Researcher: The target is a plasmid stabilization protein from Bacillota: MKYLLRYTPEAARDMMDVWDGVYEASKDYDTADKYVDELRELIADKKQFPFSGVMVKYRGLFTGFYAVRYKKYFAFYRVRGNNIEVVRIIMAKRDFMKILFGDAED

The starting minibinder is: PNFDGLTKAEWRHLIEVQQHKIPALIRLYEALVRDMGGHKPKIDRMFEDTLAHIKAEIAALKAGL

Co-folded model of the target and the binder:
Amino acid sequence: MKYLLRYTPEAARDMMDVWDGVYEASKDYDTADKYVDELRELIADKKQFPFSGVMVKYRGLFTGFYAVRYKKYFAFYRVRGNNIEVVRIIMAKRDFMKILFGDAED
Amino acid sequence: PNFDGLTKAEWRHLIEVQQHKIPALIRLYEALVRDMGGHKPKIDRMFEDTLAHIKAEIAALKAGL
């Protein structure tokens, strides 16, 4: 089975924000480039192992999202048919439930 | 140093950072499209808007010099 990777516009923008944040912390263009490249590769590995992410649960119930962590960030994705859809890339310390689910979050 | 701004060297550095973001954005866009197997329509508008924003920032910074 071959899975196809998709980024929502929001997730693609989030990746650019990762580059910006790493540059601001390191003041080094190569560090920011490498960080984003490694994060992209980790996400792309899910094409081979789509269910290997951490299941995101709320009160014990699977939300339909998986997470993969790279350093300070989580990438959240869901598997829809043969598509792996990356929906957001969010710093691990942030309230990602609010970001993923909006004002209904807990 | 001025109260509302940066030294001229700091100002030039901000412009340089924004100028470096253009090739970084292009590299990122191309990598994302490659990772998606060439599927790009959903992110084209985001890419174009982000590029336009960086160019506008560069222009605003240069006008402040």

Modeller: All structures and binding changes here are computed predictions, not measurements.

Researcher: The first step is H39W, at a binder loop histidine resting on target R6. Worth it?

Modeller: Probably not; binding is predicted to fall sharply. Tryptophan still rests on R6, so the contacts don't explain the loss.

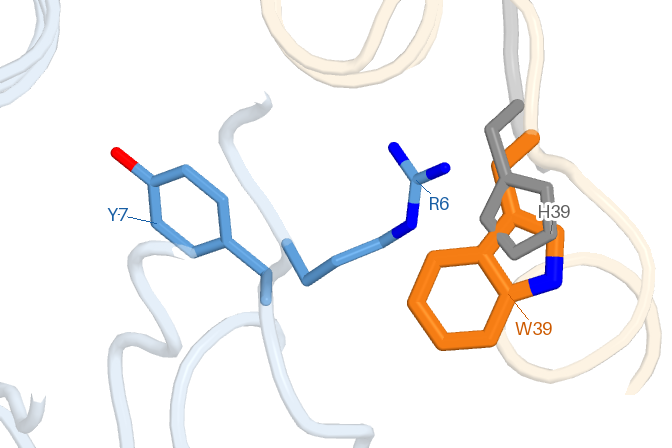
H39W beside target R6 and Y7, with the old side chain gray, the new one orange and target residues blue. Each close-up shows one of several predicted models, with close polar atoms joined by dashes; the text counts only contacts that most of the models share.

Researcher: In helix 1, D35 salt-bridges target R40 and hydrogen-bonds to K47, while M36 lies against target L5, R6 and Y7. Does D35L with M36L hurt?

Modeller: Yes, predicted binding suffers badly, and no reliable bound arrangement emerges. Losing aspartate's polar contacts may contribute, but neither mutation is isolated.

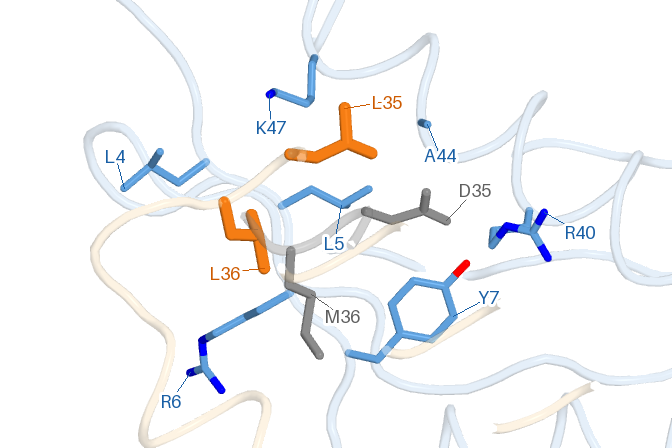
D35L and M36L near target L5, R6, Y7, R40 and K47.

Researcher: M46, in helix 2, touches target A12, R13 and M16. What does M46W do?

Modeller: Predicted binding strengthens, making this the template for further mutations. Tryptophan contacts A12 and R13, perhaps covering that helical surface more fully.

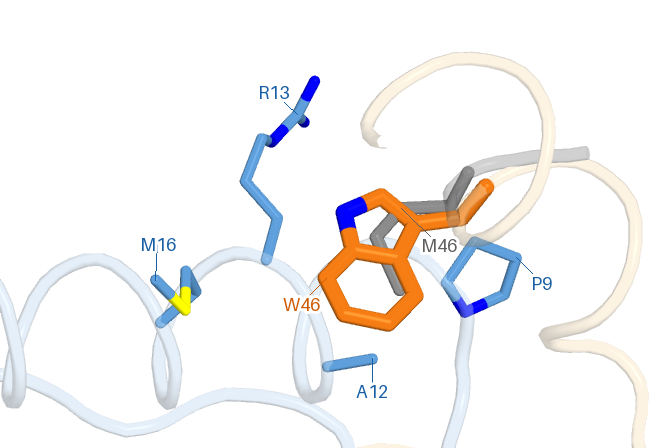
M46W with target P9, A12, R13 and M16.

Researcher: E16, in helix 1, only grazes target Y29. Is E16D worthwhile?

Modeller: Not for binding; little change is expected. The shorter acid also just grazes Y29.

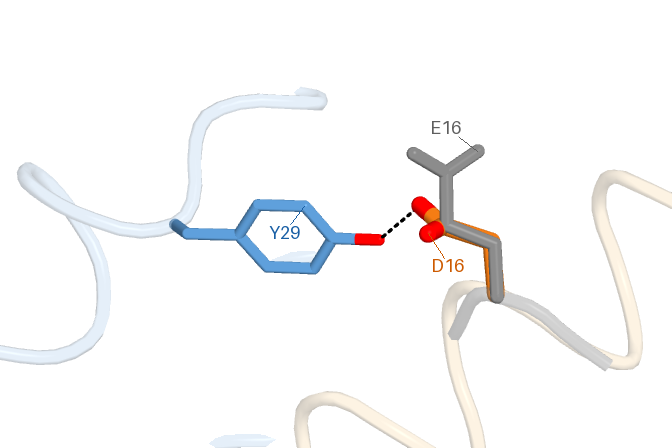
E16D beside target Y29.

Researcher: Does replacing that glancing glutamate through E16I hurt?

Modeller: No, it's predicted to be essentially neutral. Isoleucine makes no lasting target contact, suggesting the original touch contributes little.

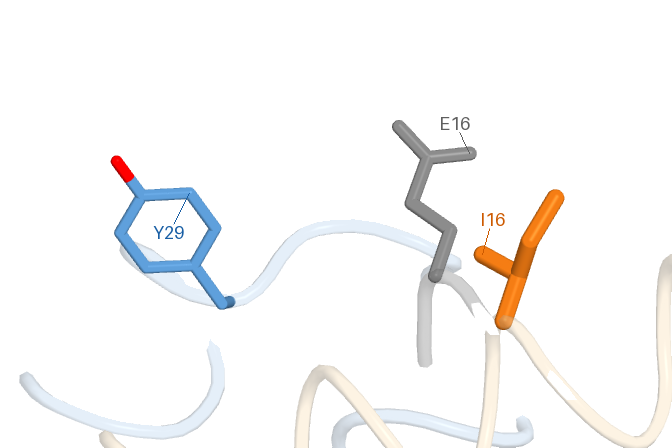
E16I beside target Y29.

Researcher: And what follows from removing the side chain with E16G?

Modeller: Predicted binding is about unchanged. Glycine scarcely meets target Y29, and the side chain seems dispensable here. The template keeps E16.

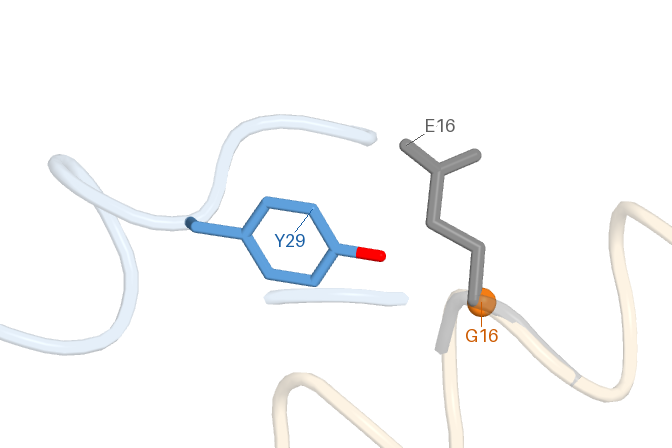
E16G beside target Y29.

Researcher: In helix 1, L32 touches target Y7, A12 and R40, and D35 engages target R40, A44 and K47. Is L32F with D35S worth making?

Modeller: No gain or loss is expected. Phenylalanine meets target Y7, A12 and M15, while serine keeps only the backbone hydrogen bond to K47. The ring's packing may offset contacts lost here and elsewhere.

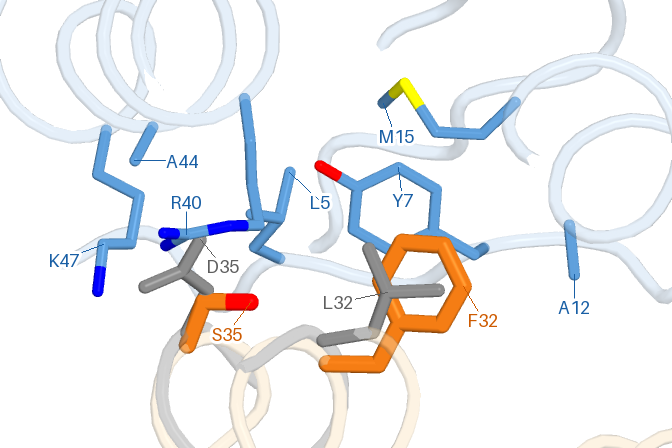
L32F and D35S near target Y7, A12, M15, R40 and K47.

Researcher: Does E16D with M36G hurt, given that E16 skims target Y29 and M36 covers target L5, R6 and Y7?

Modeller: No, it's predicted to help, and both enter the template. G36 hydrogen-bonds backbone to backbone with target L5. Binder D16 and V17 bond to target Y29, and binder H13 to target Y23, though the salt bridge to target R40 goes. E16D alone is neutral, which points to M36G or the combination; a smaller residue may let the backbone approach the target strand.

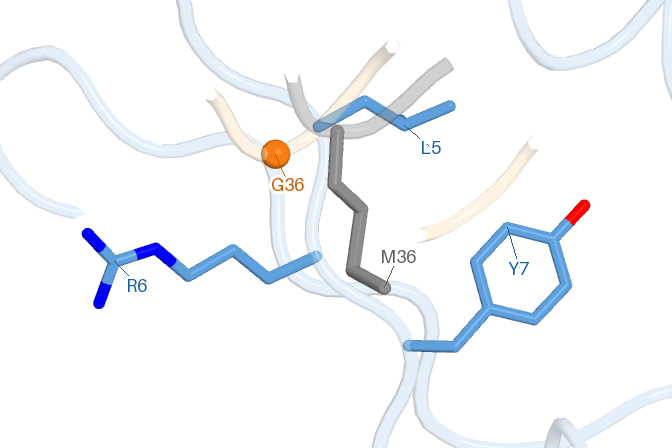
M36G beside target L5, R6 and Y7.

Researcher: K42, in helix 2, brushes target P9. What consequence does K42L have?

Modeller: Predicted binding becomes much weaker. Leucine settles against target R6, and backbone bonds to target L5 and Y29 disappear, suggesting the binder shifts in this context.

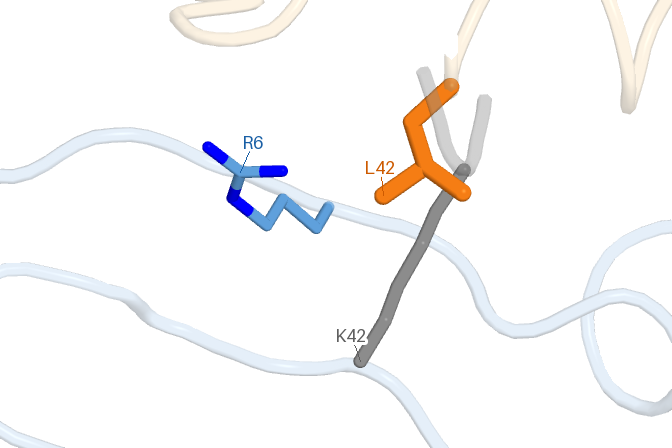
K42L near target R6, with the old binder superposed on the new pose.

Researcher: Is K42L worthwhile alongside P1F and K40D? Binder P1 has no stable contact, while loop residue K40 lies against target R6, positive beside positive.

Modeller: Not for binding, which is expected to match the template's. F1 stays free, D40 skims target R6 and Y7, and L42 and I43 meet target P9. Removing the charge repulsion may make leucine tolerable.

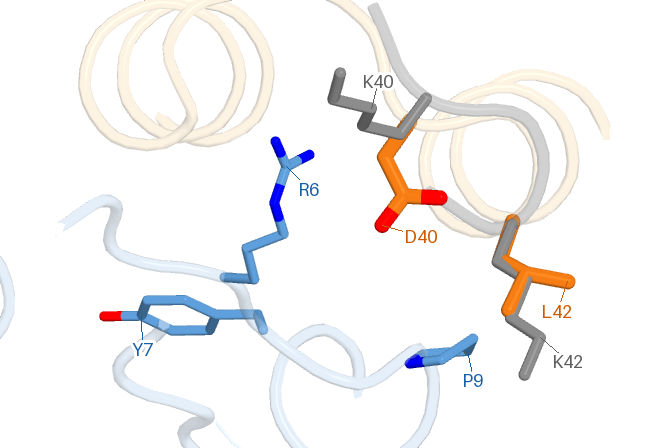
K40D and K42L with target R6, Y7 and P9.

Researcher: D35 now bonds to target L5's backbone and salt-bridges K47. Does combining D35E with K40D and K42L hurt?

Modeller: No, the prediction is essentially neutral. Glutamate preserves both interactions, and L42 again meets target P9, consistent with K40D accommodating it.

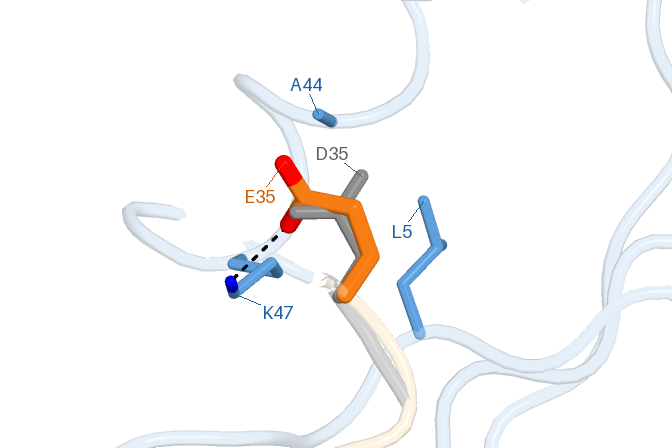
D35E with target L5, A44 and K47.

Researcher: What happens with D35E and K40D plus D16E, which replaces the aspartate bonded to target Y29?

Modeller: Computed binding stays about level. The hydrogen bonds to Y29 go, E35 pairs with target R40, and binder I43 gains target Y7 and P9, possibly compensating.

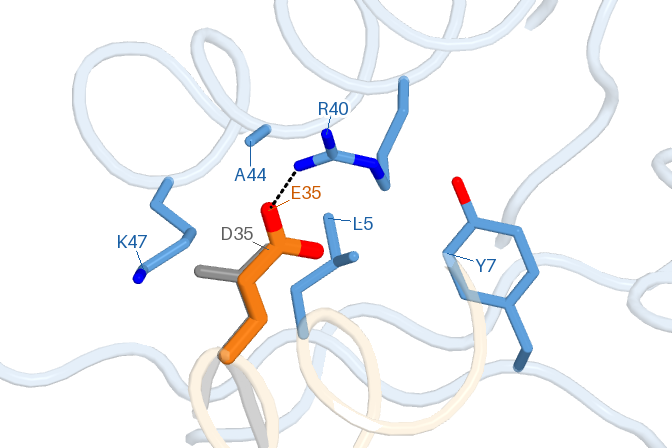
D35E among target L5, Y7, R40, A44 and K47.

Researcher: Is D35E with H39N worth it? D35 holds target L5 and K47, while H39 now lacks a consistent partner.

Modeller: Probably not; binding is predicted to fall. N39 touches target R6 and bonds to Y7's backbone, but E35 loses the salt bridge and backbone bond. Since D35E is tolerated in other combinations, the loop mutation is the likelier cause.

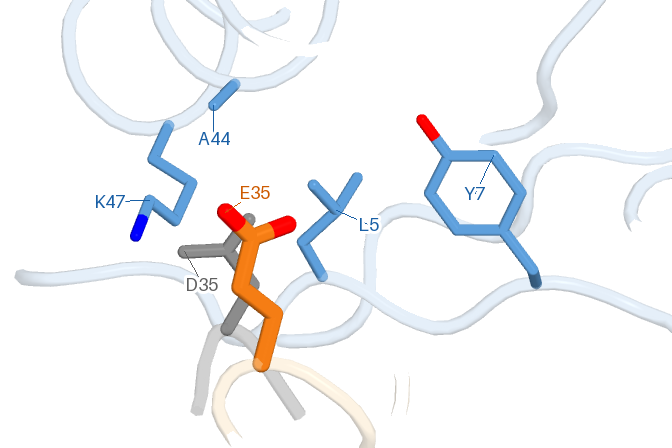
D35E beside target L5, Y7, A44 and K47.

Researcher: Along helix 1, H13 bonds to target Y23, A24 touches target W19, and L28 sits on target M15 and M16. Do H13F, A24R and L28Y together hurt?

Modeller: Yes, modelled binding suffers greatly. F13 only skims target Y23 and Y29, R24 meets target M16 and W19, and Y28 leaves the methionines for target R40. The larger residues may fit this hydrophobic patch poorly, though blame can't be divided.

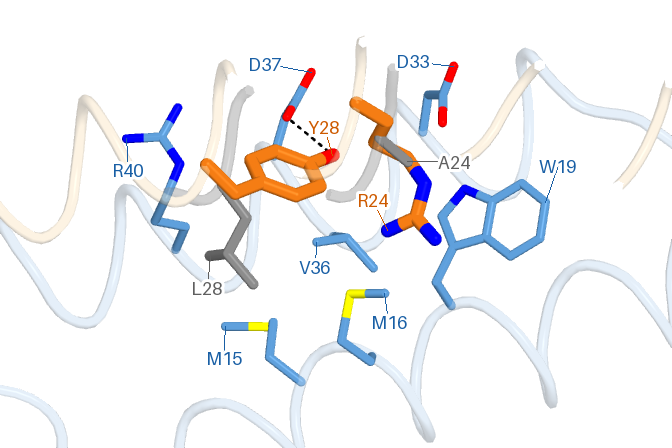
L28Y and A24R near target M15, M16, W19 and R40.

Researcher: H20, in helix 1, lies against target W19 and Y29. What does H20L do?

Modeller: Predicted binding weakens. Leucine contacts target Y23 and Y29, but binder H13, D16 and V17 lose their hydrogen bonds to those tyrosines. Histidine may help keep them aligned.

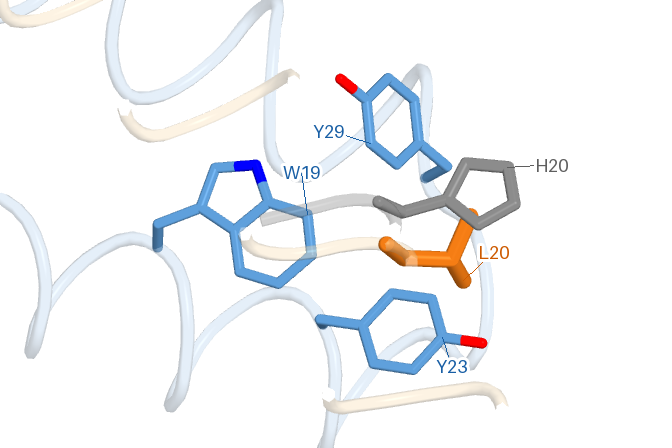
H20L among target W19, Y23 and Y29.

Researcher: Are W11R, Q18R and D35E worth making together? In helix 1, W11 and Q18 have no regular contacts, while D35 engages target L5 and K47.

Modeller: Probably, yes. A gain is predicted, and this becomes the template. E35 keeps both partners, G36 gains a backbone bond to target R6, and H13 loses its bond to target Y23. Neither arginine holds a target contact, so the cause is unclear.

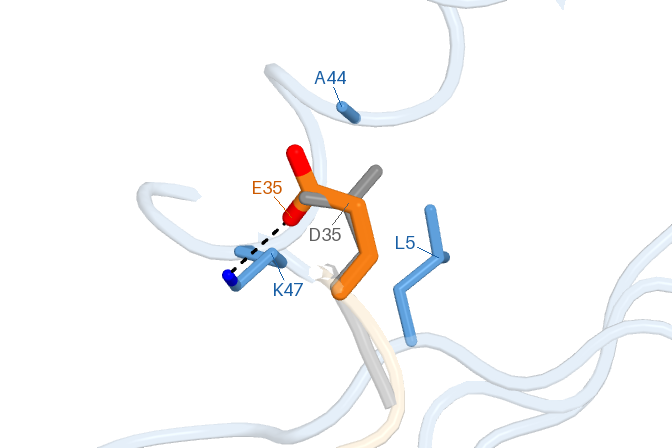
D35E near target L5, A44 and K47.

Researcher: G36 bonds to target L5 and R6, K40 adjoins that R6, and W46 covers target P9, A12, R13 and M16. Does combining G36A, K40D and W46F hurt?

Modeller: No, it's predicted to be about neutral. Alanine keeps the L5 bond, D40 disengages, and phenylalanine retains A12 and R13. Relieved repulsion might balance the reduced coverage.

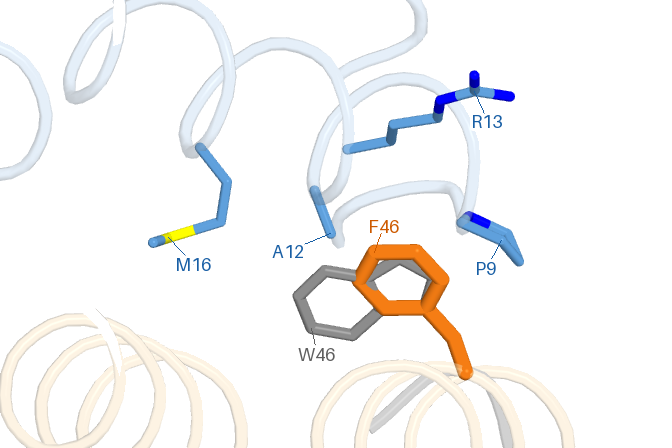
W46F with target P9, A12, R13 and M16.

Researcher: What follows from E35D, reverting the binder acid that engages target L5 and K47?

Modeller: Predicted binding barely moves, and aspartate keeps both partners. The earlier gain therefore probably involves W11R, Q18R or both, perhaps through overall charge. E35 stays.

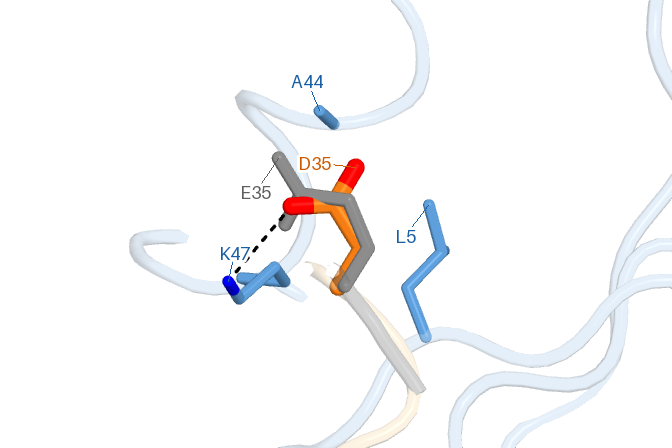
E35D with target L5, A44 and K47.

Researcher: H13 rests on target Y23, and L28 on target M15 and M16. Is H13F with L28R worthwhile?

Modeller: Probably not; a steep fall in binding is predicted, and the binder can't be placed reliably. Burying a charge against the methionines is a plausible cause, but H13F accompanies both L28 mutations and may contribute.

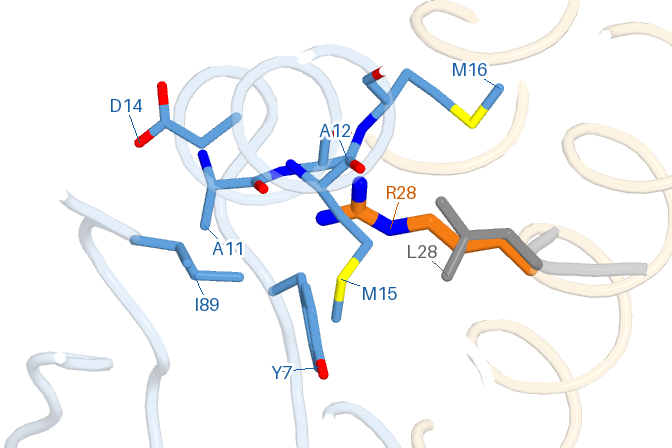
L28R near target Y7, A12, M15 and M16, with the variant superposed on the earlier design's pose.

Researcher: Which design comes out best overall?

Modeller: The one carrying W11R, E16D, Q18R, D35E, M36G and M46W, predicted to bind far better than the start, with a confidently modelled interface: PNFDGLTKAERRHLIDVRQHKIPALIRLYEALVREGGGHKPKIDRWFEDTLAHIKAEIAALKAGL

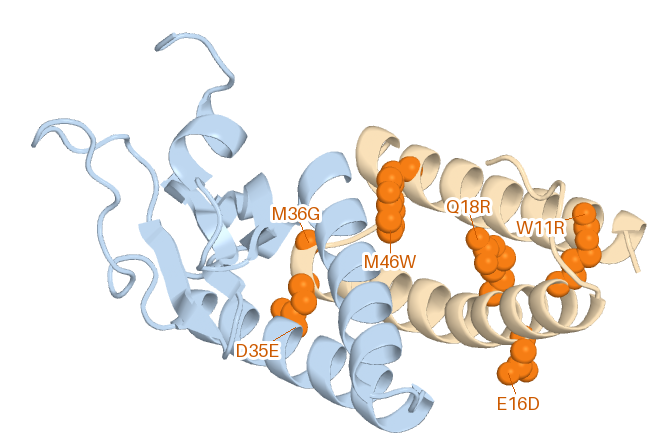
The final complex, with the target pale blue, the binder pale orange and side chains differing from the start as orange spheres.

Researcher: What does this target want from a binder?

Modeller: The predictions favor a small residue at binder position 36, bonding through its backbone to the target strand at L5, and either acid at 35, facing target K47. They favor a large aromatic at 46, over target A12 and R13. Along helix 1, they support keeping L28 against target M15 and M16, a compact A24 against target W19, and H20 and its neighbors around the target's W19, Y23 and Y29. Arginines at binder 11 and 18 appear helpful as a pair, without direct contacts, while position 16 is permissive.

They argue against leucine at binder 20, tryptophan or probably asparagine at 39, K42L without K40D, paired leucines at 35 and 36, and combinations putting tyrosine or arginine at 28 alongside H13F.